Q: The target is an Hpt domain-containing protein from Pseudobutyrivibrio: MNINKIELSKVDGISLMDGLQYCGSLKDFDKFLEAFYTDIEDNANTLEDAYQKANIELFTIKVHALKTSARMIGAKELSEEARLLEVSGKSANMPYIDANIDSFLSLYRSYSIKLASYMTEKQRLKAIKKPITEDELEDAYSALREVCSSMDYGAVEMILEELSTYQLPEVDQKQIADFKTHFHKLEWDEMERTLMV

The starting nanobody, numbered sequentially along its chain, is: QVQLQESGGGLVQPGGSLRLSCAASGLTLRNYLASWYRQAPGKERELVATTISDGDNTQYADSVKGRFTISRDNAKNTVSLQMNSLKPEDTAVYYCNLEPADLLDEDNYWGQGTQVTVSS

How does it sit?

A: All structures and outcomes here are computed, not measured. The binder's Leu33 (CDR1), Leu47 (framework) and Thr50 (CDR2) gather around target Leu20. CDR2 also meets target Ile6, Ser9, Leu16 and Met17, while CDR3 lies against Ile3 to Lys5 and Ser25 to Lys27.

Q: What about Asn31 to Ile in CDR1, with Leu104 to Phe, Asp107 to Glu and Tyr109 to His in CDR3?

A: Predicted binding is about the same. The pose shifts: Ile31 and Phe104 take over target His184 from positions 107 and 109, but binder Leu103 leaves target Ile3 and Lys5. Gains seem to offset losses, and the start remains the running best.

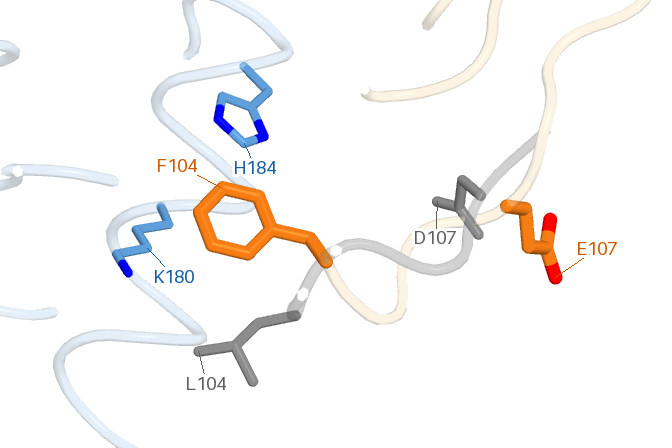
Leu104 to Phe and Asp107 to Glu, overlaid near Lys180 and His184, with old side chains gray, new ones orange and target residues blue. Throughout, dashed lines are the polar contacts of just the one model drawn; the text counts only contacts that most of the models share.

Q: Ser53 to Gly and Asn57 to Gly, in CDR2?

A: The mutant performs comparably in silico and is not kept. It gives up Ser53's faint contact with target Ile6 and Asn57's hydrogen bond to Ser9, suggesting neither is essential.

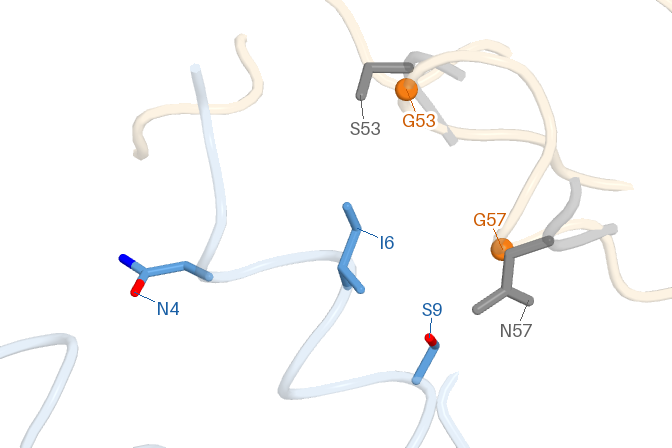
Ser53 to Gly and Asn57 to Gly, near target Ile6 and Ser9.

Q: Gln59 to Phe in CDR2, with Glu99 to Val in CDR3?

A: Predicted binding is far weaker, with no reliable pose. Gln59 hydrogen-bonds to the target backbone at Met17, and Glu99 at Leu26 and Lys27. Neither replacement side chain can do that, so either could be responsible.

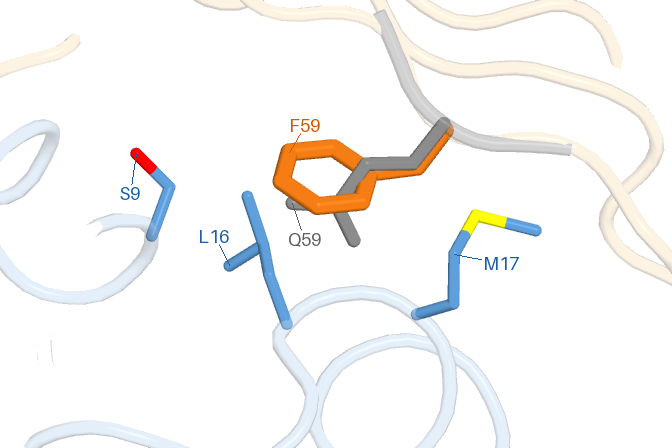
Gln59 to Phe on the earlier pose, near target Leu16 and Met17.

Q: Asn57 to Val and Glu99 to Ile?

A: This mutant is much less likely to bind, by the model, and finds no convincing placement. Both positions lose hydrogen-bonding groups. Since glycine is tolerated at 57, suspicion falls mainly on losing Glu99.

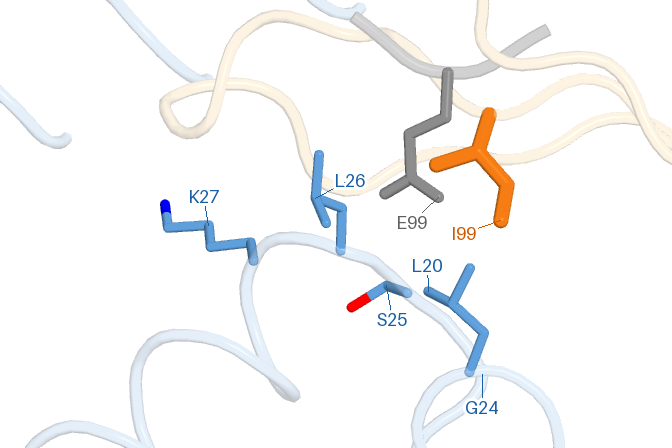
Glu99 to Ile, near target Ser25, Leu26 and Lys27.

Q: Asn57 to Phe, plus Leu103 to Gly in CDR3?

A: The modelled interface deteriorates sharply, leaving the pose uncertain. Glycine removes the side chain resting on target Ile3 and Lys5 and may loosen the loop, though the ring replacing Asn57 could contribute.

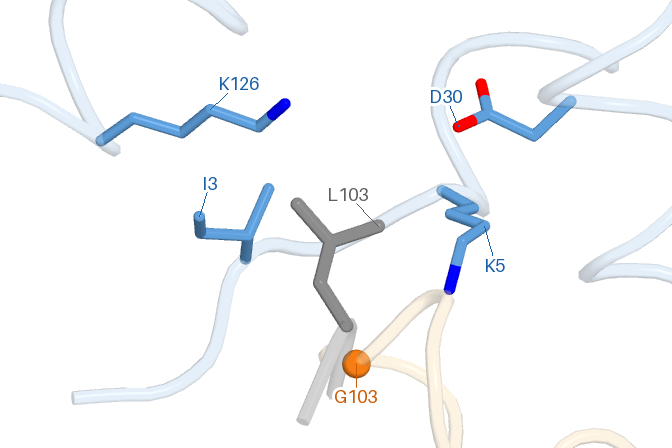
Leu103 to Gly on the earlier pose, near target Ile3 and Lys5.

Q: Ile52 to Tyr in CDR2, with Leu103 to Arg?

A: The pair underperforms badly in silico, without a trustworthy pose. Tyrosine may crowd Ile52's spot against target Ile6 and Leu16, and arginine may be repelled by target Lys5.

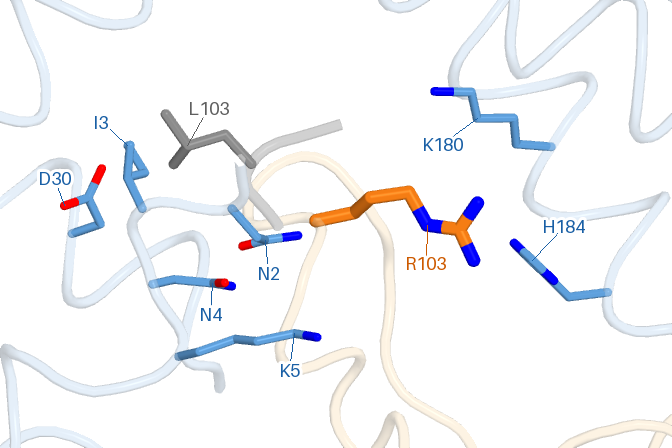
Leu103 to Arg, near target Ile3, Asn4 and Lys5.

Q: Leu103 to Phe and Glu106 to Asp, both in CDR3?

A: Predicted binding is stronger, making this the running best. Phe103 keeps target Ile3 and Lys5 and adds Asn4, Tyr118, Lys122 and Leu125. The shorter Asp106 retains the salt bridge to Lys27 and adds one to Lys5. Broader packing and charge pairing plausibly both help.

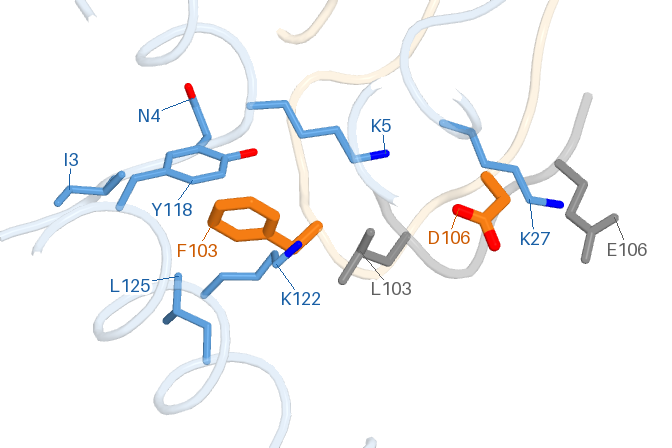
Leu103 to Phe and Glu106 to Asp, near target Lys5, Lys27, Tyr118 and Leu125.

Q: Gln59 to Leu and Glu99 to Arg?

A: By the model, binding is far less likely than for the running best, and no dependable pose emerges. Leucine might preserve packing on target Met17, but arginine probably suits Glu99's site poorly, since backbone NH groups there would favor an acceptor.

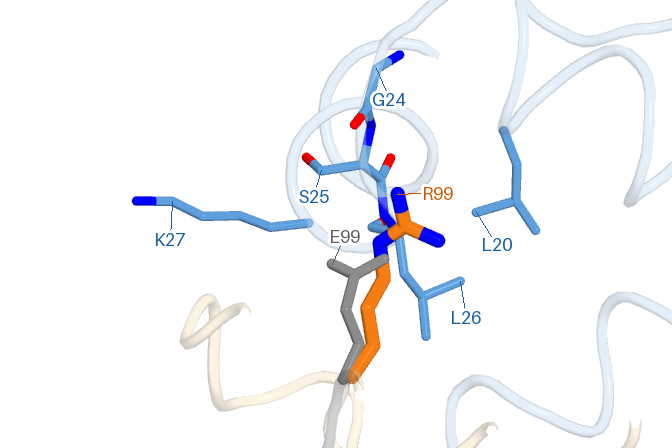
Glu99 to Arg on the earlier pose, near target Ser25 to Lys27.

Q: Ile52 to Met and Ser53 to Arg?

A: The modelled interface deteriorates. Both positions leave target Ile6, Met52 for Glu7 and Arg53 for Asn4. As the pose shifts, binder Ala101 loses its backbone hydrogen bond to Lys5, and binder Asp54 nears the like-charged Glu7. The longer side chains may displace the loops.

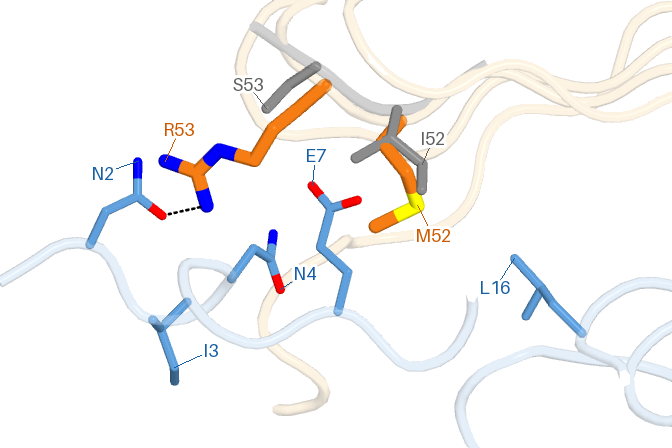
Ile52 to Met and Ser53 to Arg, overlaid near target Asn4 and Glu7.

Q: Ser53 to Glu, with Asp102 to Ser in CDR3?

A: This mutant outperforms the running best in silico and replaces it. Glu53 rests against target Ile6 and forms a salt bridge with Lys10, perhaps outweighing its closeness to Glu7. Position 102 stays peripheral, though its contribution cannot be separated.

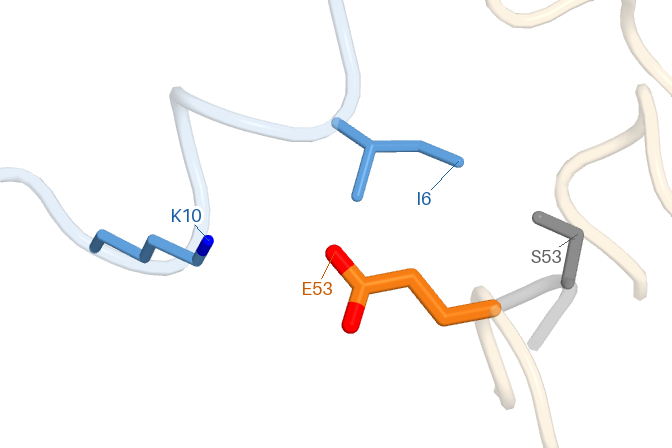
Ser53 to Glu, near target Ile6 and Lys10.

Q: Gln59 to Ala, with Asn108 to Val in CDR3?

A: Predicted binding is weaker. Alanine still touches target Met17 but loses the backbone hydrogen bond, a plausible cost. Binder Asn57's bond to Ser9 also goes, as does position 108's slight contact with Ser25.

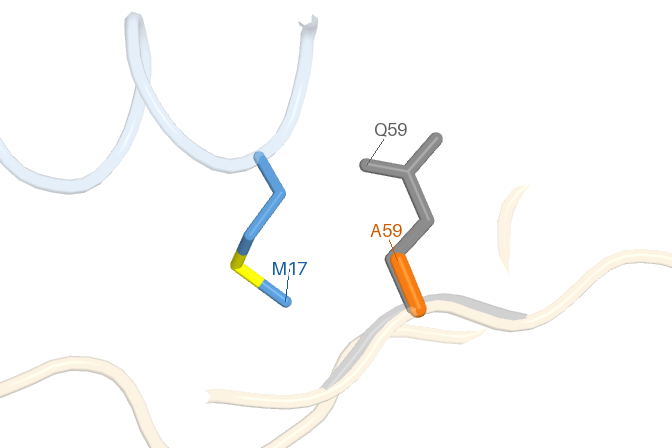
Gln59 to Ala, overlaid beside target Met17.

Q: Ile52 to Pro and Gly55 to Asp in CDR2, with Pro100 to Ser and Ala101 to Leu in CDR3?

A: The modelled interface improves, and all four carry forward. Pro52 keeps target Ile6 and adds Ser9. Leu101 packs along Asn4, Lys5 and Ile6, preserving the backbone bond to Lys5. Asp55 has no lasting contact, and Ser100, like the proline, only grazes the target. A snugger fit around Ile6 may explain the gain, but no mutation is isolated.

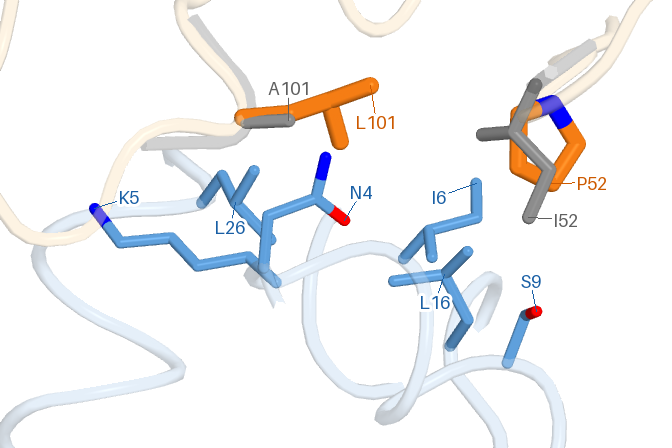
Ala101 to Leu and Ile52 to Pro, overlaid near target Asn4, Lys5, Ile6 and Ser9.

Q: Ser102 to Asn and Leu104 to Phe?

A: The model finds binding about as likely, so the running best stands. Asn102 stays marginal. Phe104 spreads over target Leu125, Lys126 and Lys129, but the backbone bond to Lys129 and binder Asp106's salt bridge to Lys5 disappear, perhaps cancelling the benefit.

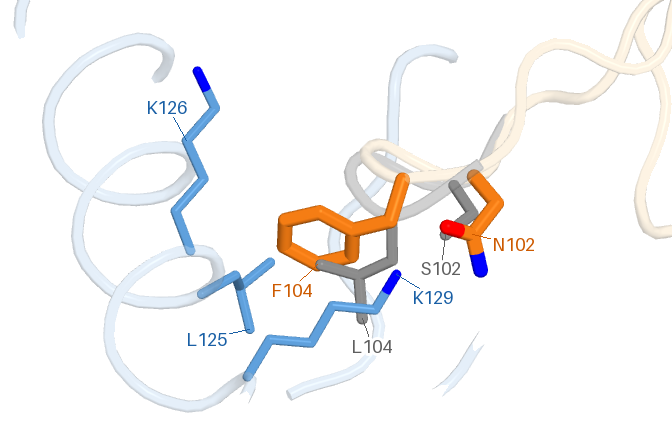
Ser102 to Asn and Leu104 to Phe, near target Leu125, Lys126 and Lys129.

Q: Asn57 to Tyr, with Asp105 to Glu in CDR3?

A: Predicted binding is essentially unchanged, and neither is kept. Tyr57 trades the hydrogen bond for packing on target Ser9 and Lys10, while either acid at 105 just brushes Lys5. A ring fits at 57, which points toward Gly103 as the problem in the earlier Phe57 mutant.

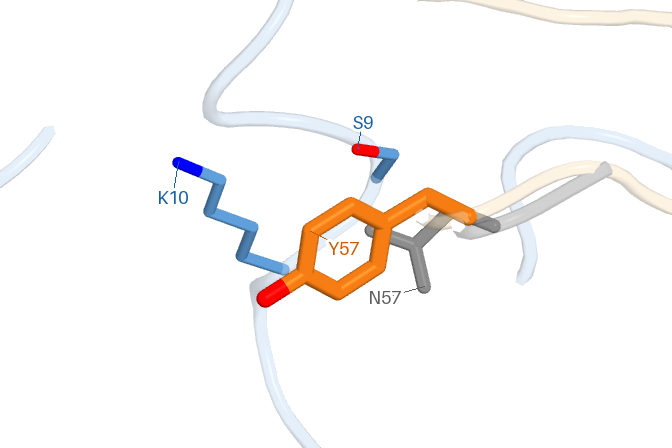
Asn57 to Tyr, near target Ser9 and Lys10.

Q: Glu99 to Arg and Asp106 to Ile?

A: The mutant underperforms severely in silico, with no credible pose. It removes the acid holding the target backbone at Leu26 and Lys27 and the one bridging Lys5 and Lys27, while adding positive charge near those lysines.

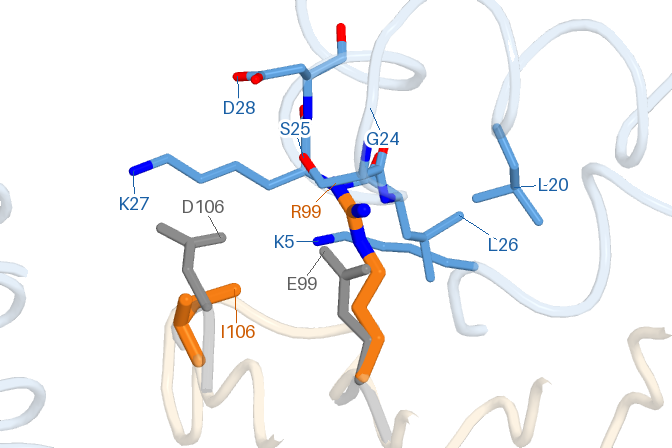
Glu99 to Arg and Asp106 to Ile on the earlier pose, near target Lys5, Leu26 and Lys27.

Q: Which design is best overall?

A: The one carrying Pro52, Glu53, Asp55, Ser100, Leu101, Ser102, Phe103 and Asp106. Its predicted binding is far stronger than the start's, with moderate confidence in the interface: QVQLQESGGGLVQPGGSLRLSCAASGLTLRNYLASWYRQAPGKERELVATTPEDDDNTQYADSVKGRFTISRDNAKNTVSLQMNSLKPEDTAVYYCNLESLSFLDDDNYWGQGTQVTVSS

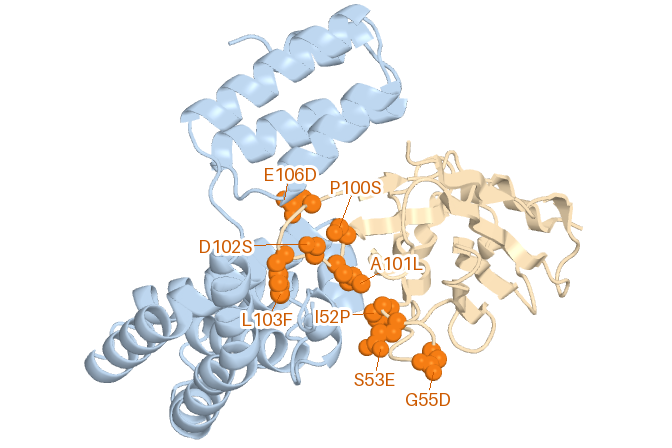
The final complex, with the target pale blue, the binder pale orange and changed side chains as orange spheres.

Q: What does this target want from a binder?

A: The predictions favor hydrophobic cover for target Leu20 from binder Leu33 and Leu47, a compact residue at 52 and leucine at 101 around Ile6, and an aromatic at 103 reaching Tyr118 and Leu125. They favor Gln59 and Glu99 bonding to the target backbone, and Asp106 between Lys5 and Lys27. Glu53 suits the Ile6 edge, although its Lys10 salt bridge is absent from the final model. Positions 57 and 104 tolerate variation.

Although mutations always come in combination, the pattern argues against replacing Glu99 or Gln59 with hydrophobic residues, putting long or bulky side chains at 52, stripping 103 to glycine, or adding arginine at 53, 99 or 103 against this lysine-rich surface.